The target was a PRISE-like Rossmann-fold domain-containing protein from leotiomyceta, possibly just one domain of it. Its binding site consisted mostly of loops and helices, mixing aromatic side chains, charged groups and exposed backbone.

Target sequence: MPNVALITGGNGISGGAILEYLVNNTTGQEWSKIIVTSRSPFKTTVQDPRITFIALDLSKKSDTLVQEMGSTCAEVTHAYFSSYVHKDDFKDLNIANEQLFQNFLDALITVAPRLQNCTLQTGGKHYNVHLGPVPSPAREEEKRRESPIGNFYFQQEDYLIQRQQGQSWSWNVIRPEAIIGHTSKPNGMNSALTFALYLLVCKELGEEAKMPTNQVYWEGYDDLSDSRLIADLTIWASTTHKSRNQAFNVANGDYFSWRYLWPRIAQHLGASATSDQKFMKPRPLEGSTQLEFSLAEWSVGKREAWDRICDKNGCPEAKATWESGTWAFQDWVFQRTWSATLSINKARKLGWTGHIDSFQSLTDAFDKFVELRQIPPYK

The starting design was a 64-residue minibinder, two helices joined by an acidic loop: SDITDDEFLELYSRLMDFWEHGGGDFDDDDDDDDDDDDDLERLRFFDDMARIFLDFMRRRRRRR

Computed backbone of the complex, before any changes:
Amino acid sequence: MPNVALITGGNGISGGAILEYLVNNTTGQEWSKIIVTSRSPFKTTVQDPRITFIALDLSKKSDTLVQEMGSTCAEVTHAYFSSYVHKDDFKDLNIANEQLFQNFLDALITVAPRLQNCTLQTGGKHYNVHLGPVPSPAREEEKRRESPIGNFYFQQEDYLIQRQQGQSWSWNVIRPEAIIGHTSKPNGMNSALTFALYLLVCKELGEEAKMPTNQVYWEGYDDLSDSRLIADLTIWASTTHKSRNQAFNVANGDYFSWRYLWPRIAQHLGASATSDQKFMKPRPLEGSTQLEFSLAEWSVGKREAWDRICDKNGCPEAKATWESGTWAFQDWVFQRTWSATLSINKARKLGWTGHIDSFQSLTDAFDKFVELRQIPPYK
Amino acid sequence: SDITDDEFLELYSRLMDFWEHGGGDFDDDDDDDDDDDDDLERLRFFDDMARIFLDFMRRRRRRR
């Protein structure tokens, strides 16, 4: 009997990538239905007769979710949870996301007697690699570090494991780091979009596109998690016997320094950058924070140049994308003075072979933004 | 600084969530309105949180 997928967070970068993976890489004989749910209206450019949309508010109690999932989800064999709820109050955020997953999983178990796998996506926050220098690369077998404010990833994971005990279905947890991909609406929290905005404006103004970081981060090592690779690992882990009841890191596998990657992506967009960028501030101490300059400050007054780029290239609808740039968030990323990477050896030892070069991840994302009219053509 | 140590850690945790979700589906708010302005408002809120964090870190460095 064919598999039936249920994907939460269908408008998100990971949920969308799982949908696209199934559409592009599987047949109806393998996967007969792809059920996508979100609270917001589902927007996608992906066309496939297997796709069914259900509007679900996962914050509702499990009994209500059971009724709303109904017979539509009765044949679900594989569930992929990547949903996240924002709350303005910080105390409510952890509670809401814990309940979000618990209510979903309880409802899923009730409505889907044929369930074979439930997969939870979390991330590098599991390892606290962002709080300061830690041993790198992070490995799935490391003991959890305590969080004085809590970490809802731990409660979601623990609940998943607890509910699976003694059941025929398997669990997986997938842990990406910085995700590169696309969404139907422009979103600068995907750093590729903010990079494209910055680099194209530097080109327009005839200015060197210096990476606004510090010398230690520039020369250090980093990794990225391509959303297509996340989807590939997710489907592999949920359908492979050897990978049952395990957590896996996902990263592109090339590990790079920004010193050598930044000039390549700049040149690809037609901007100027070199591997020999001069830093005017002294080399910072590891564990401190430093920026050569602020993108948030740089971006003030740059809208006119962006609008010119869009008009010159016949893409006036991309003017609004400027407002989706997350300049201070990118400053937060660039101010680190330590490497933080994920080991992917666990999945590789079990036979997973997915990979992508991070240059390709970034340039494919730029091309997708052009296709989606989020940025103008840049060739 | 105007924020507690716990509030600082919560801001950090929220930034990590946003980083790792890469602009994921924000499947909730307290408002039933689902238009495009809500999505942009959320992005600006997250970017403002990053600005607050950076300002706090600058003040900590001066104290050292």

Every structure and outcome here came from a model's prediction, not from an experiment.

## Variant 1: positions 17 and 32

The binder received proline in place of Asp17 and asparagine in place of Asp32. In the first helix, Asp17 had touched target Tyr84 and Phe152 and formed a salt bridge with Lys125; the loop's Asp32 had no steady partner. Predicted affinity for this variant went down. It could not be placed reliably on the target, plausibly because proline disrupted the helix and removed the charge pair.

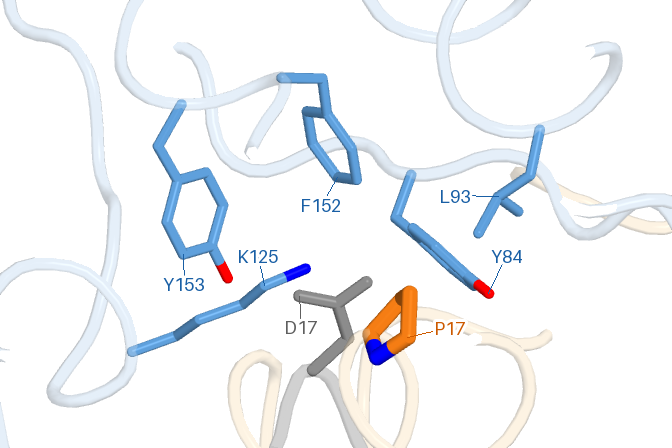
Proline (orange) in place of Asp17 (gray), with target Tyr84, Lys125 and Phe152 (blue). Throughout, dashed lines are the polar contacts of just the one model drawn; a bond that most other predictions lack is treated as absent in the text.

## Variant 2: position 25

Serine went in place of Asp25, a loop residue resting against target Asn11. In terms of predicted binding, this put the binder on par with the starting design, which remained the current lead. Serine only grazed target Asn11, Gly12 and Asn187, suggesting that the charge had contributed little.

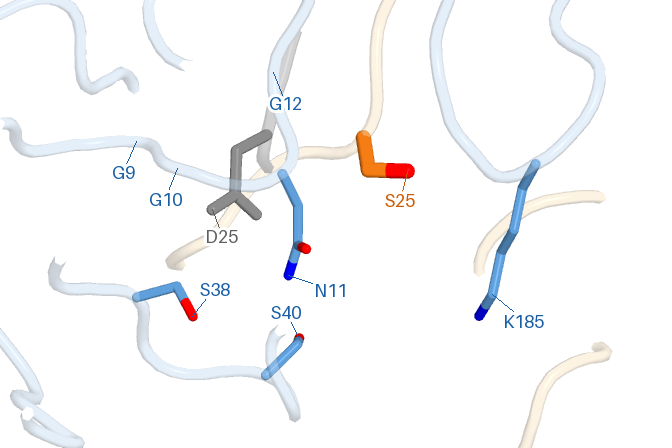
Serine in place of Asp25, with target Asn11 and Gly12.

## Variant 3: position 27

Isoleucine went in place of Asp27, which had hydrogen-bonded from the loop to the backbones of target Arg39 and Tyr84. Looking at this mutation, the computed binding verdict was favorable, and the variant became the current lead. Ile27 nestled against target Leu58, Val85 and Leu100, while its backbone paired with Tyr84 and His86. That nonpolar patch probably suited a branched hydrocarbon better than a carboxylate.

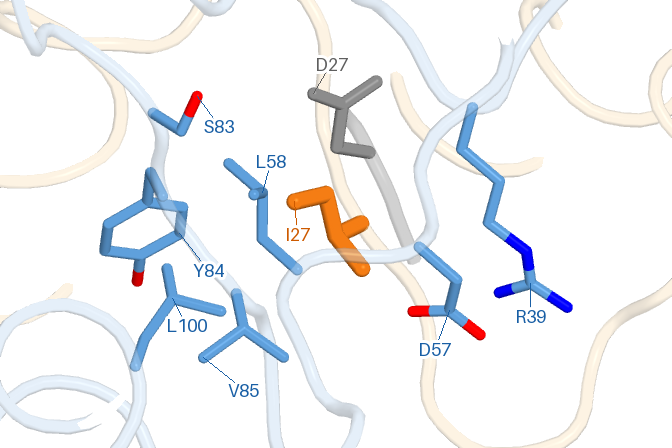
Isoleucine in place of Asp27, with target Leu58, Val85 and Leu100.

## Variant 4: positions 12 and 43

This variant put asparagine in place of Tyr12 and aspartate in place of Leu43, one on each helix. Tyrosine had contacted target His130, Leu131 and Trp332; leucine had touched Asn187, Ser324 and Thr326. With both mutations made, the binder was expected to bind better, and both were kept. Asn12 hydrogen-bonded to target Trp332, and Asp43 to the backbone of target Gly188. Either new bond could have accounted for the gain.

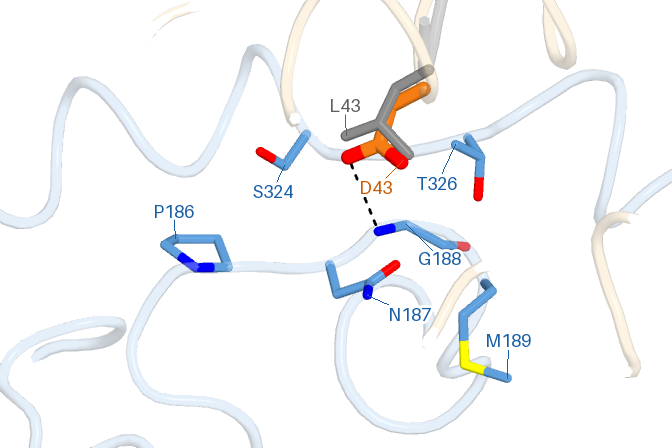
Aspartate in place of Leu43, with target Asn187, Gly188 and Thr326.

## Variant 5: positions 10, 14, 18 and 19

The first helix took glutamine in place of Glu10, lysine in place of Arg14, isoleucine in place of Phe18 and phenylalanine in place of Trp19. On the target, the first two had shared Phe90, the third had covered Gly188, Met189, Thr326 and Phe329, and the fourth had lain among Ala178, Trp332 and Arg336.

These mutations, placed in the current lead, shifted predicted binding unfavorably and were dropped. Gln10 no longer reached target Ile149, Ile18 lost target Gly188 and Thr326, and Phe19 lost target Arg336. Thinner packing was a plausible cause, though no mutation was isolated.

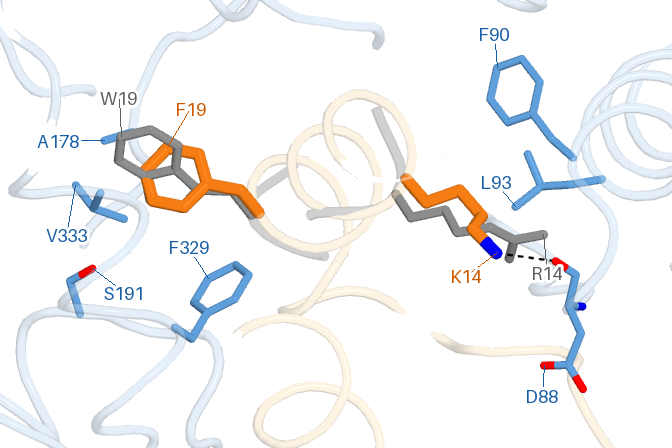
Phenylalanine in place of Trp19 and lysine in place of Arg14, with target Phe90, Ala178 and Phe329.

## Variant 6: positions 14, 35, 36 and 57

Lysine went in place of Arg14, serine in place of Asp35, glutamate in place of Asp36 and glutamine in place of Met57. Arg14 had bonded to the backbones of target Lys87 and Asp88. Asp35 had no stable contact, Asp36 had paired with target Lys185, and Met57 had touched target Thr289.

Predicted affinity went up, and all four were carried forward. Lys14 lay against target His86, Phe90 and Leu93 while still bonding to Asp88. On the second helix, Gln57 hydrogen-bonded to target Thr289 and Gln335. These two seemed the likeliest contributors, since the new loop residues hardly engaged the target.

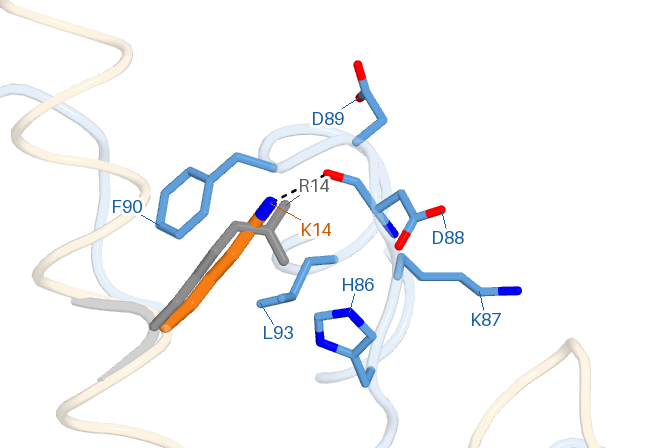
Lysine in place of Arg14, with target His86, Asp88, Phe90 and Leu93.

## Variant 7: position 39

Isoleucine went in place of Asp39, a second-helix residue that had only brushed target Lys185 and Pro186. For modelled binding, the variant was level with the current lead and was not kept. Ile39 touched target Asn187, a polar neighbor that probably offered little hydrophobic reward.

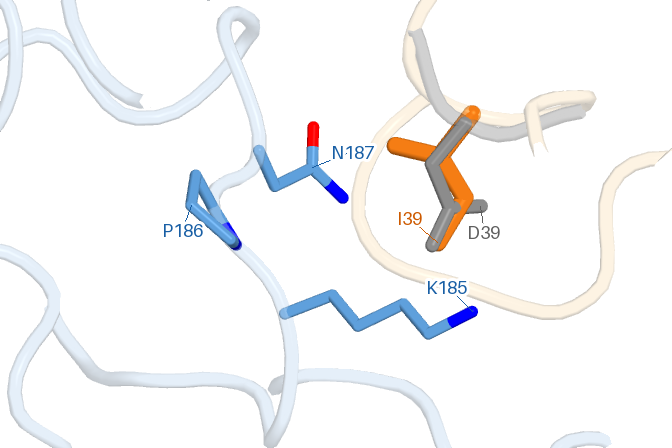
Isoleucine in place of Asp39, with target Lys185, Pro186 and Asn187.

## Variant 8: positions 15, 25, 31 and 49

The mutations were isoleucine in place of Leu15, glutamate in place of Asp25, methionine in place of Asp31 and valine in place of Met49. Leu15 had touched target Trp332, and Asp25 had by now settled against target Gly9, bonding to Ser83 and Tyr84. The backbone of Asp31 had bonded to target Arg39, and Met49 had grazed target His86.

The predicted binding verdict was strongly unfavorable, so the current lead stood. The binder shifted on the target, and Glu25 moved to target Ser38 and Arg39. The longer acid may not have fitted its old niche, and the two beta-branched residues may have strained the helices.

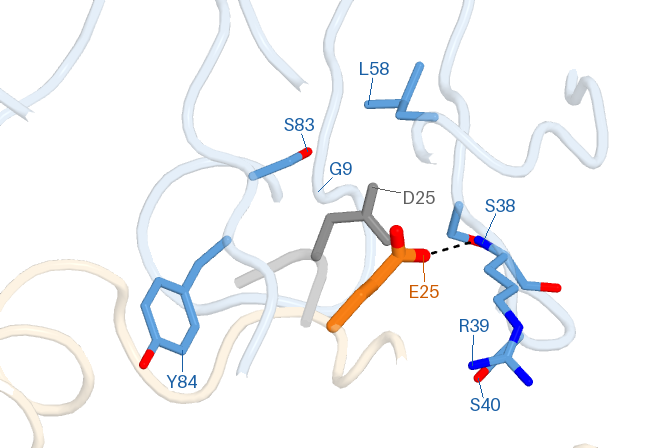
Glutamate in place of Asp25, with target Ser38, Arg39 and Ser83.

## Variant 9: positions 6 and 18

Isoleucine went in place of Asp6, which had touched target Ile149, and threonine in place of Phe18, which had spanned target Gly188, Met189, Thr326 and Phe329. With these made, the binder was expected to bind worse, and neither was retained. Ile6 moved to target Pro148, while Thr18 reached only target Phe329. As in variant 5, losing the broad ring probably left surface uncovered.

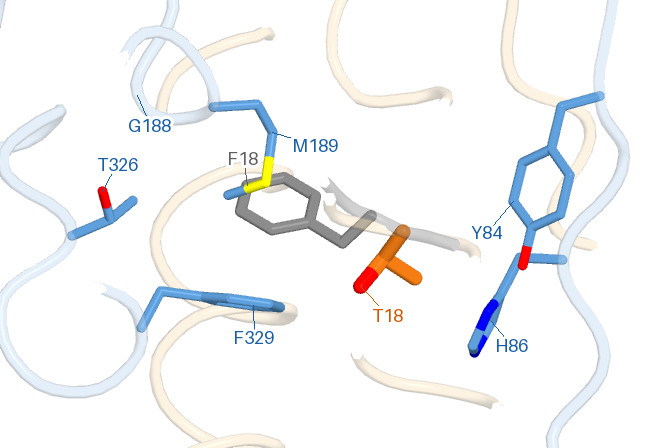
Threonine in place of Phe18, with target Met189, Thr326 and Phe329.

## Variant 10: positions 10, 15, 43 and 45

This variant had methionine in place of Glu10, glutamate in place of both Leu15 and Asp43, and valine in place of Phe45. Their target partners had been, respectively, Phe90 with Ile149, Trp332, the Gly188 backbone, and His86.

Placed in the current lead, the set shifted computed binding sharply for the worse and was discarded. Met10 and Val45 kept the same partners, but Glu15 set a charge against target Trp332, and Glu43 traded target Gly188 for Ser324. Either glutamate could have been costly.

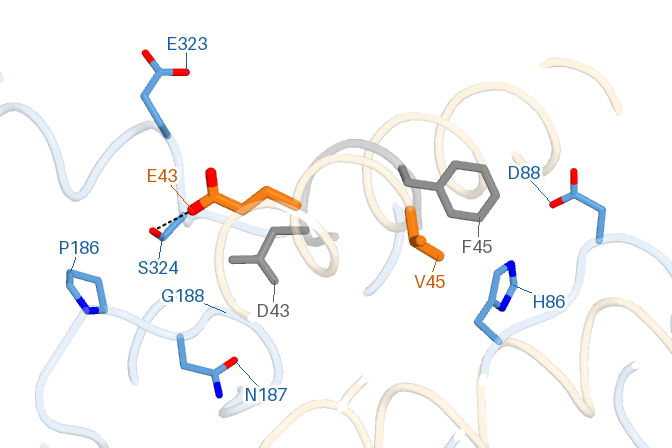
Glutamate in place of Asp43 and valine in place of Phe45, with target His86, Gly188 and Ser324.

## Variant 11: position 19

Phenylalanine in place of Trp19 was now tried alone. The tryptophan had contacted target Ala178, Phe329, Trp332, Val333 and Arg336. Predicted affinity stayed about the same, and tryptophan remained. Phe19 kept all those partners except Arg336, so a smaller aromatic ring apparently sufficed.

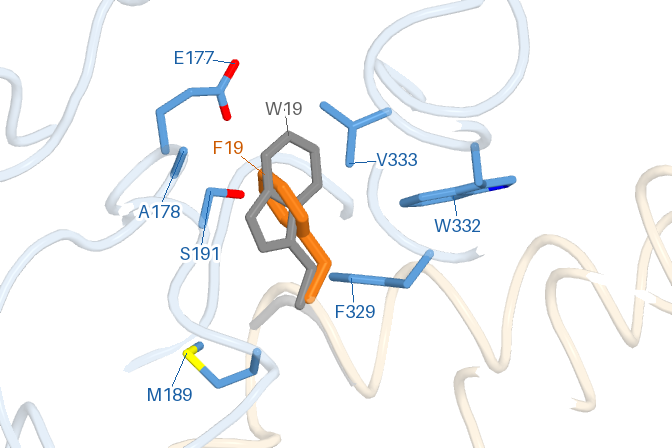
Phenylalanine in place of Trp19, with target Ala178, Phe329, Trp332 and Val333.

## Variant 12: positions 3, 25, 44 and 45

Leucine went in place of Ile3, asparagine in place of Asp25, and lysine in place of both Arg44 and Phe45. Ile3 had no lasting contact. Asp25 had bonded to target Ser83 and Tyr84, Arg44 to the backbones of target Glu323 and Gly325, and Phe45 had leaned on target His86.

In predicted binding, the variant roughly matched the current lead and was not adopted. Asn25 preserved the aspartate's contacts, again suggesting the charge was dispensable. Lys44 and Lys45 formed salt bridges with target Glu323 and Asp88, perhaps just offsetting the interactions they replaced.

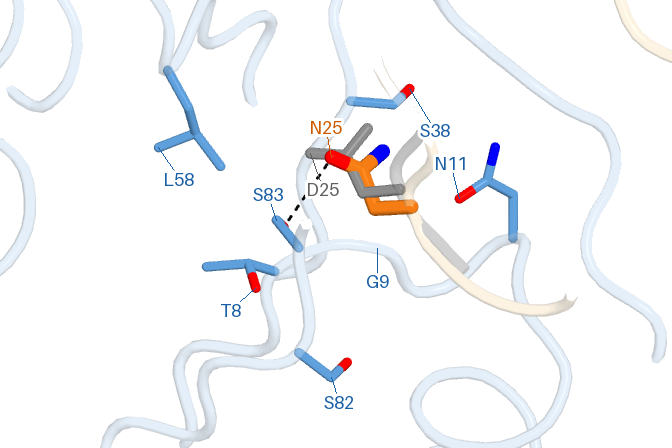
Asparagine in place of Asp25, with target Gly9 and Ser83.

## Variant 13: position 21

Valine went in place of His21, which had sat at the first helix's end against target Tyr84 and Tyr153, hydrogen-bonding to the latter. The modelled binding verdict was unfavorable, so histidine stayed. Val21 touched only target Tyr84, and binder Gly22 and Gly23 lost their backbone bonds to the target. Histidine probably both linked the tyrosines and positioned the adjoining loop.

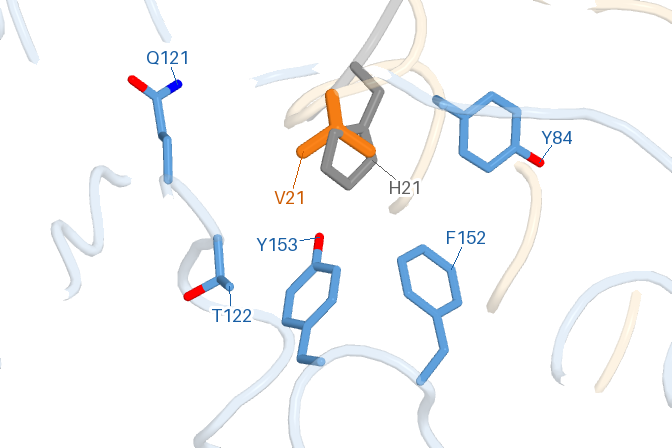
Valine in place of His21, with target Tyr84 and Tyr153.

## Variant 14: positions 15 and 47

Tyrosine went in place of Leu15, beside target Trp332, and leucine in place of Asp47, which had hydrogen-bonded from the second helix to the backbones of target Trp327, Ala328 and Phe329. With both made, the binder was expected to bind far worse, and the pair was dropped. Tyr15 touched target Phe329 and Trp332, but Leu47 found no steady partner. Aspartate had probably capped the start of a target helix, which leucine could not do, though the bulkier tyrosine may also have hurt.

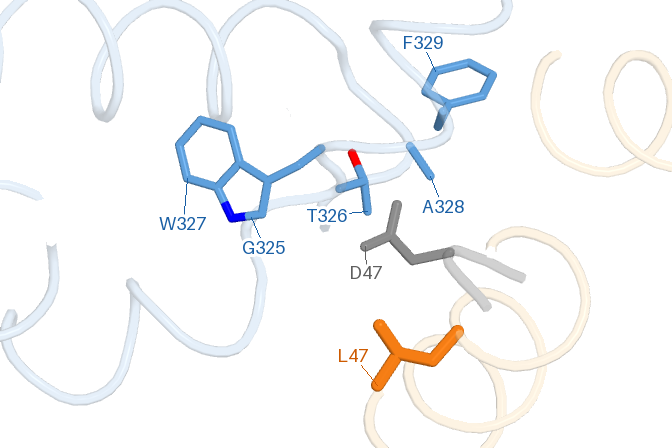
Leucine in place of Asp47, with target Trp327, Ala328 and Phe329.

## The resulting design

The best design was variant 6, which inherited the mutations of variants 3 and 4 and was predicted to bind far better than the start, with a confidently modelled interface.

Final sequence: SDITDDEFLELNSKLMDFWEHGGGDFIDDDDDDDSEDDDLERDRFFDDMARIFLDFQRRRRRRR

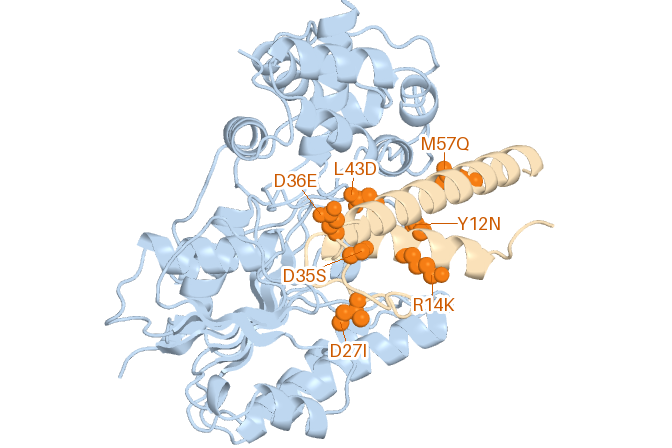
The final complex, with the target pale blue, the binder pale orange and side chains differing from the start as orange spheres.

The predictions favored a first helix with aromatic rings at binder positions 18 and 19, histidine at 21, and Asp17 paired with target Lys125. Binder Met16 and Glu20 also engaged that lysine but were never varied. In the loop, they favored hydrophobic isoleucine at 27 and tolerated short polar residues at 25. On the second helix, they favored aspartates at 43 and 47 facing target backbone. Binder Asn12, Lys14 and Gln57 also accompanied gains, although they, like the residues at 17, 18, 43 and 47, were judged only in combinations.

The predictions argued against proline in the first helix, smaller side chains at 18 or 21, glutamate at 25 or 43, and a hydrophobe at 47. They also suggested leaving binder Leu15 alone: every variant that replaced it fared far worse, though always alongside other mutations.